Q: What are the two sequences?

A: The target is a DUF6527 family protein from Gammaproteobacteria: MIWLARIWAAIRKVVSRWFETELRTYRVEGDTLPKYIHSNHLIHLVDDGESWSAAFMCPCGCGDVLEVALIKNARQSWTLSVDAENRPTLHPSIWRTTGCRSHFWIRKGHIHWCGKTG

The starting binder is a nanobody: QVQLQESGGGLVQAGGSLTLSCAVSGLTYNINAMGWFRQAPGKEREFVAAINWLLDSTYYTDSVKGRFTISRDNAKNTVFLQMNSLKPEDTAVYYCAAGRSLKPSKYSLEEKYTYWGQGTQVTVSS

In silico complex, binder last:
């Protein structure tokens, strides 16, 4: 019985990782975001060769699309880095002051929640 | 379903003042700027002013600089256009519009704004 429980736990862990958000970066040229943003995409908006913003679905599942400034002269700006597999890292964390009020990091395409037990 | 509702229009004598308000409901992630446009009879709609709260900046067309001030009340999701020293040539229907944060040169471009109000008439008599 304990072996079946271990096997079942391993299966559940593998299946749950299939549903985890892993973001890939897609570069969009211009000043307009796509009408639809897939839940596994982070849109890197580049306007006239300048990194303008990053946009992505809120990972909490609320359905909101978030946009953070990459432009340096914004009131608050983020730094986007993209690895060889197109996985984004944003610095600093994203802390929503409205809506679902989610607080998380995006690192190598994965969501790292802040204080979700608190 | 962003909705914009202008108010504060009316009839005023030259040299007078008016404050236009634009109440915004249903704000979404991609709305970080609002603009005012105006259309006089027989003319194309023209840019007046914009406020960008992603970049914390304001922009004005030359003909209103020093007379008009755009501002925002975050608590009420309301944008204002204070119009002072009004002239008969300011007579127009004034529209508020909402859009995303853009470079300053693009705020005069109507097609960059996604949502529009119904307009409010401002008439300046001589």
């Amino acid at each position: 019985m304990i072996w079946l429980a271990r096997i079942w736990a391993a299966i559940r862990k593998v299946v749950s990782r299939w549903f985890e958000t892993e973001l890939r970066t897609y570069r969009v040229e211009g000043d307009t975001l796509p009408k639809y943003i897939h839940s596994n995409h982070l849109i890197h908006l580049v306007d006239d060769g300048e990194s303008w913003s990053a946009a992505f679905m809120c990972p909490c599942g609320c359905g909101d699309v978030l946009e953070v400034a990459l432009i340096k002269n914004a009131r608050q700006s983020w730094t986007l880095s993209v690895d060889a597999e197109n996985r984004p890292t944003l610095h600093p964390s994203i802390w929503r002051t409205t809506g679902c009020r989610s607080h998380f990091w995006i690192r190598k395409g994965h969501i790292h929640w802040c204080g979700k037990t608190g | 379903q962003v909705q914009l509702q202008e108010s504060g229009g009316g009839l005023v004598q030259a040299g007078g003042s008016l404050t236009l308000s634009c109440a915004v409901s249903g704000l979404t992630y991609n709305i970080n700027a609002m603009g005012w446009f105006r259309q006089a009879p027989g003319k194309e709609r023209e840019f007046v002013a914009a406020i960008n709260w992603l970049l914390d900046s304001t922009y004005y067309t030359d003909s209103v600089k020093g007379r008009f001030t755009i501002s925002r009340d975050n608590a009420k999701n309301t944008v204002f256009l204070q119009m002072n020293s009004l002239k008969p040539e300011d007579t127009a229907v004034y529209y508020c519009a909402a859009g995303r944060s853009l470079k300053p040169s693009k705020y005069s471009l109507e097609e960059k704004y996604t949502y529009w109000g119904q307009g409010t008439q401002v008439t300046v008599s001589s």

Residues are numbered sequentially along each chain, without an antibody numbering scheme. All structures and outcomes here are computed predictions, not experimental measurements.

Q: What is the site like?

A: The target's strands offer hydrophobic side chains, including Leu45, Trp52, Val65 and Ala69, along with acidic Asp47 and Glu67. Its loops contribute the stretch from Gly30 to Ile37, as well as Asp48, Ala74 and Arg75. Each trial is compared with the parent sequence, meaning the best design so far.

Q: In which direction do the binder substitutions Y29H, L54P and L102M together push predicted binding?

A: Downward. In the starting binder, Tyr29 of CDR1 rests against the target's Leu33 and Val65, Leu54 of CDR2 against Ala69, and Leu102 of CDR3 against Asp31. The variant cannot be placed reliably, and no single substitution can be blamed.

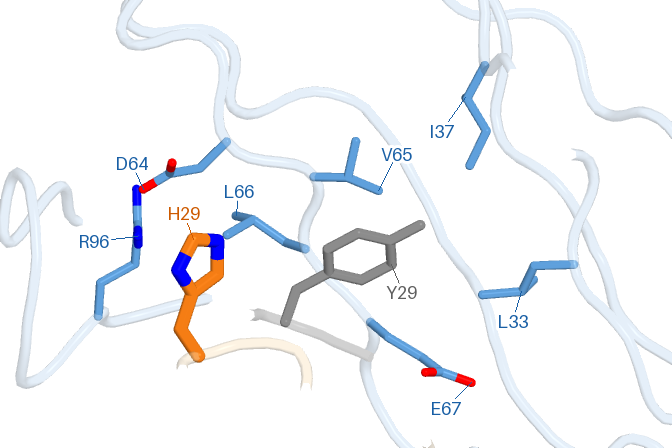
Y29H overlaid on the parent's pose near target Leu33, Ile37 and Val65, with the old side chain gray, the new one orange and target residues blue. Here and below, any dashes link polar atoms that lie close in one sampled model; the discussion ignores those that don't recur across predictions.

Q: What's the predicted binding outcome of K106G?

A: A large improvement. The binder's Lys106, in CDR3, only grazes the target's Asp47, and glycine makes no lasting contact. The contacts do not explain the gain, though glycine may let the loop settle more comfortably. This becomes the parent sequence.

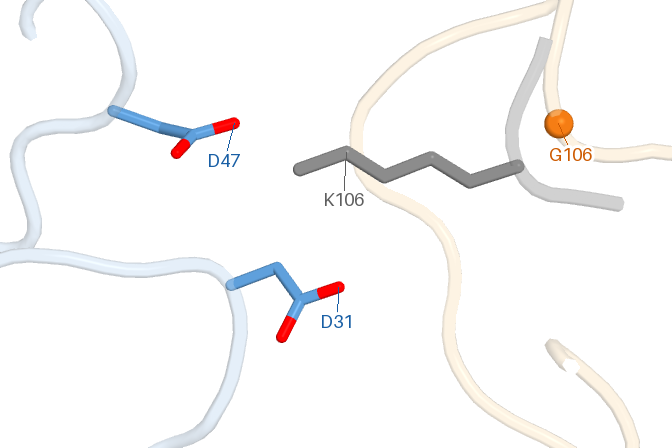
K106G with target Asp31 and Asp47.

Q: Up, down or flat: how does R100I affect predicted binding?

A: Far down. The binder's Arg100, in CDR3, forms a salt bridge with the target's Glu67, hydrogen-bonds to the Asp31 backbone and leans on Leu33. Isoleucine can supply neither polar interaction, which may be why no dependable pose emerges.

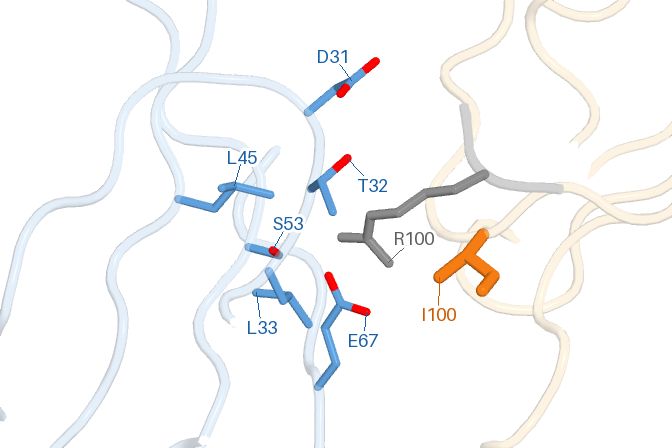
R100I overlaid on the parent's pose near target Asp31, Leu33 and Glu67.

Q: Which way do N30R, L102F and K103G push predicted binding?

A: Sharply downward. The binder's Asn30 hydrogen-bonds to the target's Leu33 backbone, Leu102 now lies against Asp31, Leu45 and Trp52, and Lys103 pairs with Asp48 while touching Trp52. Glycine removes that charge and the other substitutions add bulk, but the variant's pose is too uncertain to show what matters most.

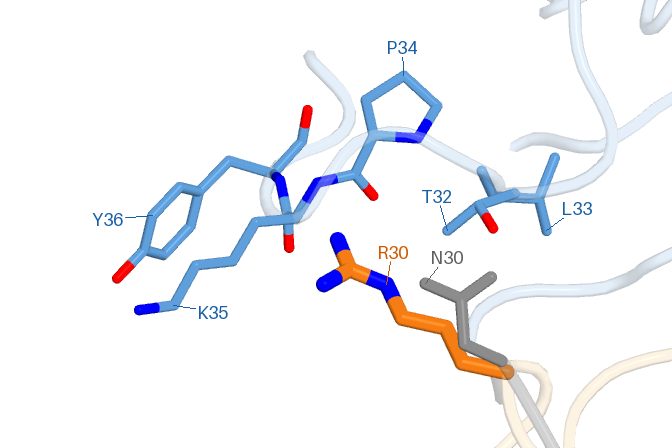
N30R overlaid on the parent's pose near target Leu33, Pro34 and Lys35.

Q: What's the predicted outcome of L55V?

A: A large reduction in binding. The binder's Leu55, in CDR2, sits against the target's Trp52, whereas valine touches Ala74 instead. Both are hydrophobic, so valine's shorter reach or its branching close to the backbone is the likely problem.

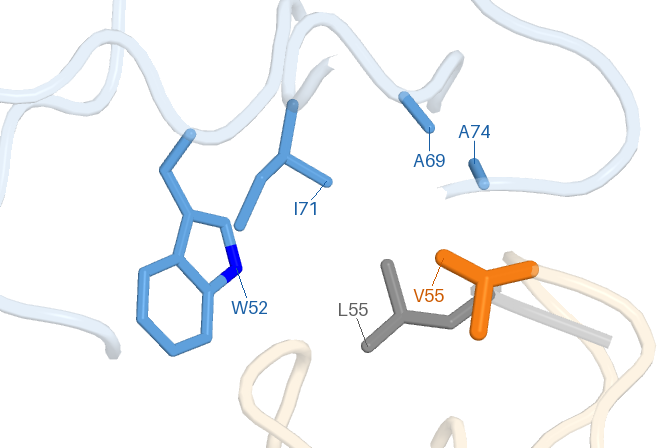
L55V with target Trp52 and Ala74.

Q: Is predicted binding up, down or flat with N30T, L55S and K103R?

A: Far down, with no trustworthy pose. These alter the binder's hydrogen bond to the target's Leu33 backbone, its hydrophobic contact with Trp52 and its salt bridge with Asp48, respectively. Arginine keeps the charge, while serine gives up leucine's nonpolar bulk, but their effects cannot be separated.

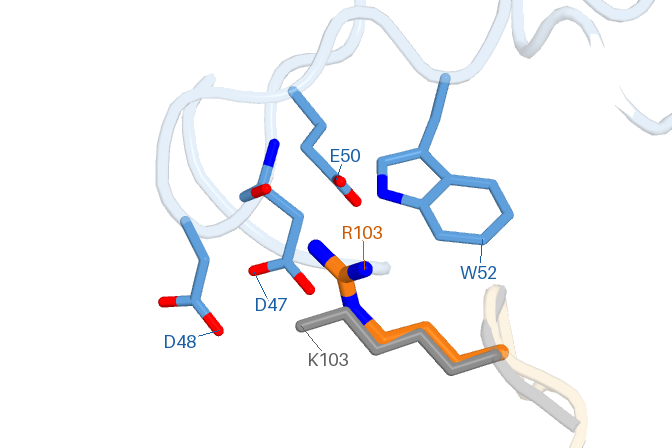
K103R overlaid on the parent's pose near target Asp47, Asp48 and Trp52.

Q: In which direction does L54N push predicted binding?

A: Steeply downward. The binder's Leu54 lies along the target's strand at Glu67, Val68 and Ala69, and the variant has no reliable placement. Asparagine is similar in size but polar, suggesting that this patch favors a hydrophobic cover.

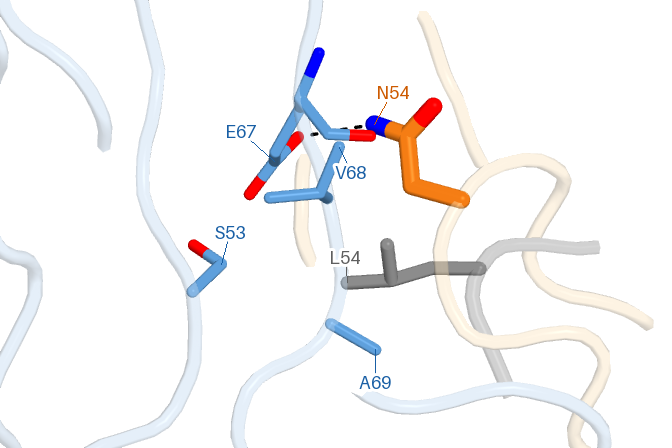
L54N with target Glu67, Val68 and Ala69.

Q: What's the predicted binding outcome of A33I?

A: An improvement. Neither alanine nor isoleucine at this CDR1 position keeps contact with the target, and the binder's Leu55 even loses its contact with target Trp52. The interface offers no explanation, although the larger side chain might brace the binder's own loops. A33I joins K106G in the parent sequence.

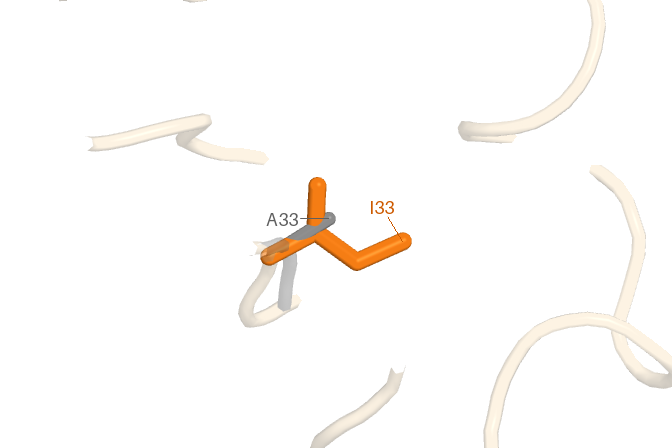
A33I, with no target residue close enough to be drawn.

Q: Up, down or flat: what is predicted for Y29N, D56E and L102F?

A: Far down. The binder's Tyr29 now lies against the target's Leu33, Pro34, Ile37 and Val65 and hydrogen-bonds to the backbone of Pro34 and Lys35. Binder Asp56, in CDR2, pairs with target Arg75, while Leu102 covers Asp31, Leu45 and Trp52. Losing the tyrosine ring is a plausible cause, but all these positions change and the new pose is unresolved.

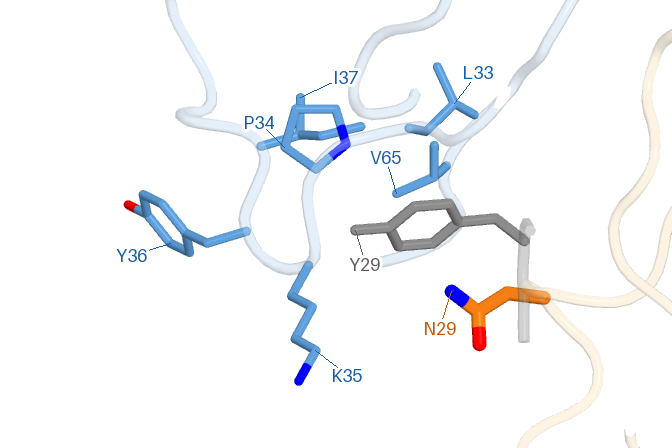
Y29N overlaid on the parent's pose near target Pro34, Lys35, Ile37 and Val65.

Q: Which way does R100Y push predicted binding?

A: Strongly downward. Tyrosine touches the target's Asp31, Thr32 and Leu33 and hydrogen-bonds to Glu67, but arginine's salt bridge and backbone hydrogen bond are gone. The binder's Leu55 and Leu102 gain contact with target Trp52 and Asp47 respectively, while Asn30 lets go of Leu33 and Lys103 leaves Trp52. The new contacts apparently cannot repay those losses.

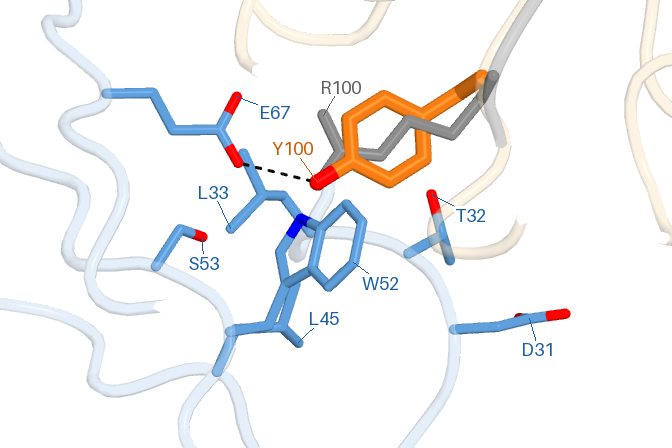
R100Y with target Asp31, Thr32, Leu33 and Glu67.

Q: What's the predicted outcome of Y29Q?

A: A large reduction in binding. Glutamine merely brushes the target's Val65, giving up tyrosine's hydrophobic contacts and its hydrogen bonds to the Pro34 and Lys35 backbone. A rigid ring probably both fills this space and holds the polar tip in position.

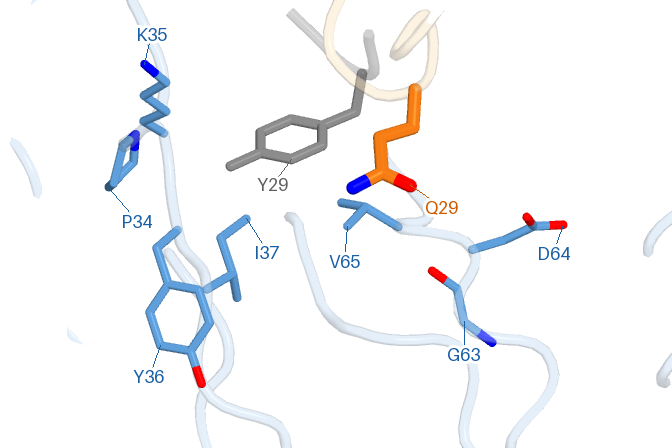
Y29Q with target Pro34, Lys35, Ile37 and Val65.

Q: Do D56Q, R100L and K112R send predicted binding up, down or neither?

A: Far down, and the pose is uncertain. The substitutions at binder positions 56 and 100 remove the charges that pair with the target's Arg75 and Glu67. K112R, in CDR3, keeps the charge that pairs with Asp31. The result fits the earlier losses at position 100 without isolating it.

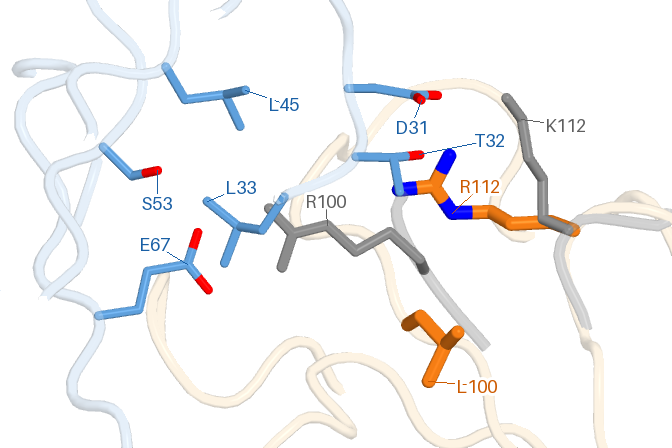
R100L and K112R overlaid on the parent's pose near target Asp31, Leu33 and Glu67.

Q: In which direction does R100K push predicted binding?

A: Sharply downward, again without a dependable pose. Lysine keeps the positive charge, so charge alone seems insufficient. Arginine's longer reach and broad guanidinium group probably let it engage the target's Glu67 and Asp31 backbone at once.

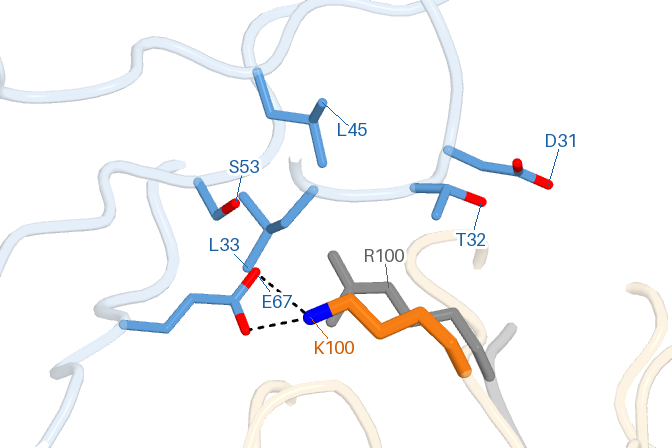
R100K overlaid on the parent's pose near target Asp31, Leu33 and Glu67.

Q: What's the predicted binding outcome of N30L?

A: A large reduction. Leucine cannot make asparagine's side-chain hydrogen bonds and only skims the target's Leu33, Pro34 and Lys35. The binder's Leu27 gains contact with Lys35, but its Tyr29 loses Leu33, Ile37 and the hydrogen bond to Pro34. Asn30's hold on the target's Leu33 backbone may therefore help seat its neighbor.

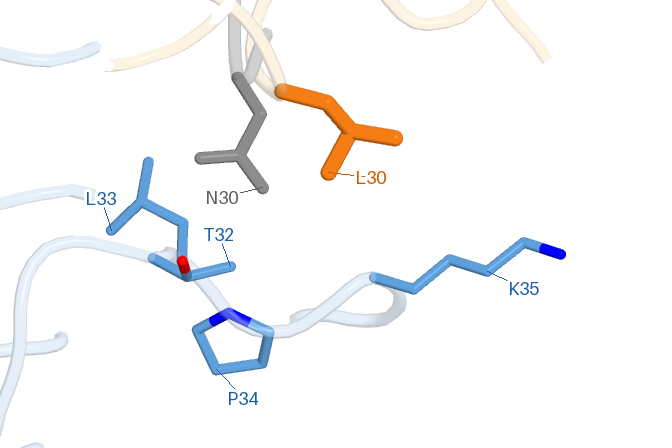
N30L with target Leu33, Pro34 and Lys35.

Q: Up, down or flat: how do Y29N, N30G and L54Y affect predicted binding?

A: Far down, with no reliable placement. The binder loses both CDR1 side chains that grip the target's loop around Leu33, while a larger ring replaces the leucine against Glu67, Val68 and Ala69. Any of these could contribute.

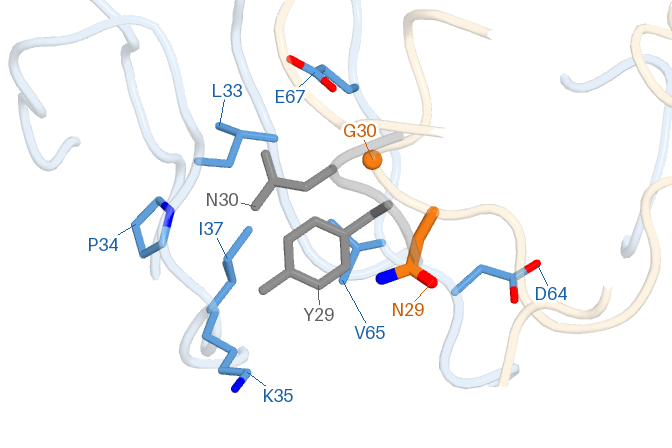
Y29N and N30G with target Leu33, Pro34, Lys35 and Val65.

Q: Which way does L55P push predicted binding?

A: Steeply downward. In this parent sequence, the binder's Leu55 touches the target's Ala74 and forms a backbone-to-backbone hydrogen bond with Arg75. Proline is shorter, restricts the backbone and lacks an amide hydrogen, so it may disrupt that fit. The variant's pose is too uncertain to confirm this.

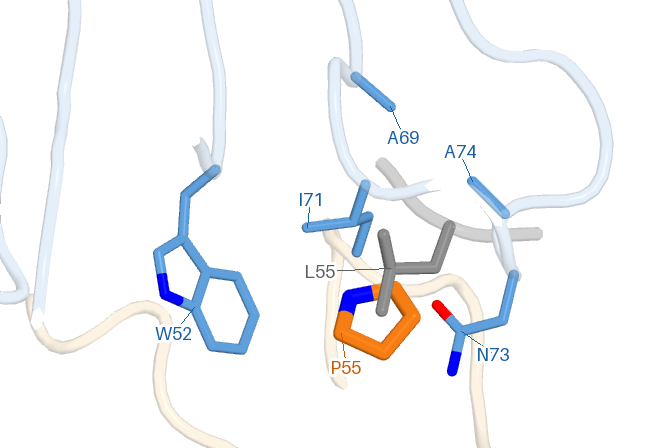
L55P with target Trp52, Ile71 and Ala74.

Q: What's the predicted binding outcome of I31T, K103R and L109I?

A: An improvement. Binder positions 31, in CDR1, and 109, in CDR3, make no lasting target contact before or after. Arg103 stays against the target's Trp52 but trades lysine's salt bridge with Asp48 for one with Asp47, adding a hydrogen bond to that residue's backbone. The binder's Leu102 also reaches Asp47. This makes K103R a plausible contributor, but it is never tested alone, and it appeared earlier in a losing combination. All three substitutions enter the parent sequence.

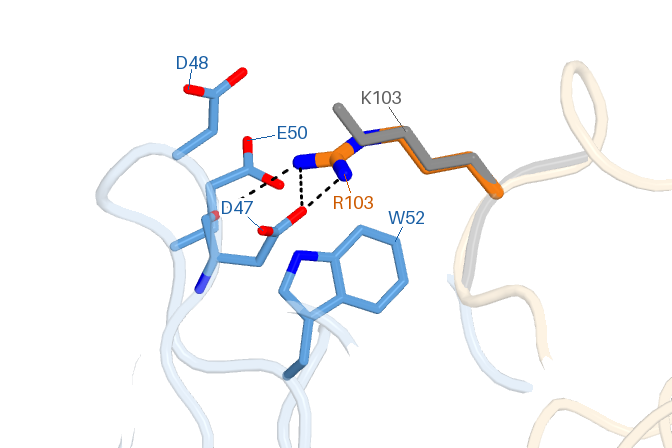
K103R with target Asp47, Asp48 and Trp52.

Q: Is predicted binding up, down or flat with Y29R, L54F and L102R?

A: Far down, and the variant cannot be placed with confidence. Arginines replace the binder's tyrosine beside target Ile37 and Val65 and its leucine beside Leu45 and Trp52, while phenylalanine adds bulk near Ala69. Charge against hydrophobic surfaces may be costly, but the causes are entangled.

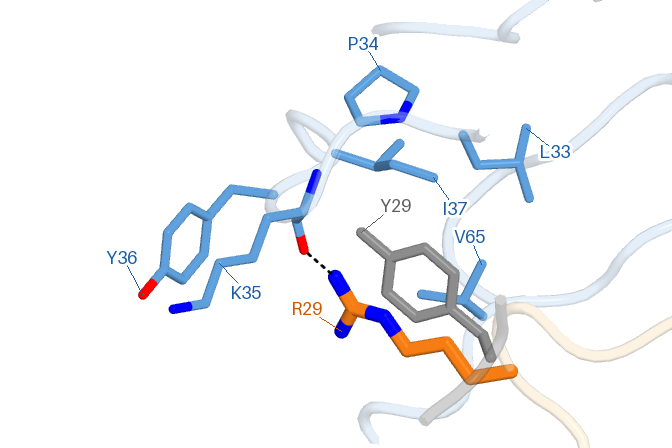
Y29R overlaid on the parent's pose near target Leu33, Ile37 and Val65.

Q: Which design is best overall?

A: The one carrying I31T, A33I, K103R, K106G and L109I. It is predicted to bind far better than the start, with a confidently modelled interface. Its sequence is: QVQLQESGGGLVQAGGSLTLSCAVSGLTYNTNIMGWFRQAPGKEREFVAAINWLLDSTYYTDSVKGRFTISRDNAKNTVFLQMNSLKPEDTAVYYCAAGRSLRPSGYSIEEKYTYWGQGTQVTVSS

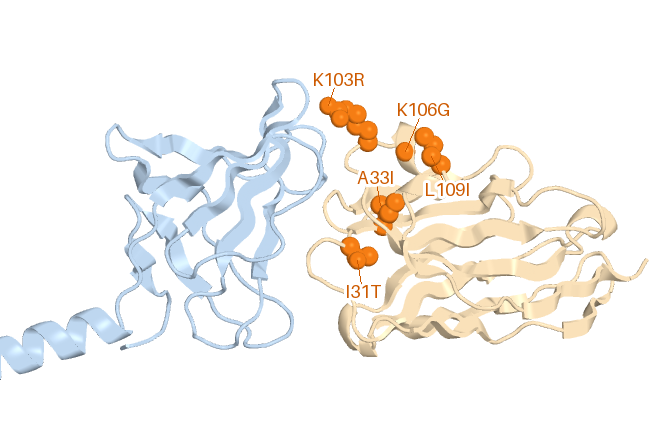
The whole final complex, with the target pale blue, the binder pale orange and side chains that differ from the start as orange spheres.

Q: What does this target want from a binder?

A: In CDR1, the predictions favor an aromatic ring with a polar tip, Tyr29, against the target's Leu33, Ile37 and Val65 and the nearby loop backbone. Beside it they favor a small hydrogen-bonding residue, Asn30, for the Leu33 backbone.

In CDR2, they favor hydrophobic leucines at 54 and 55, the first along target Glu67 to Ala69 and the second against Trp52 and Ala74. The binder's acidic Asp56 complements target Arg75, though it is never varied alone.

In CDR3, they favor arginine specifically at 100, linking the target's Glu67 and Asp31 backbone. The best design also sets Leu102 against target Leu45 and Trp52, Arg103 against Asp47 and Lys112 against Asp31, although no trial isolates these. Gly106 and, in CDR1, Ile33 each improve predicted binding without lasting target contact, so positions outside the interface deserve attention too.

The predictions disfavor replacing the binder's Arg100, even with lysine, removing the ring at 29, making 30 hydrophobic, making 54 polar or shortening 55.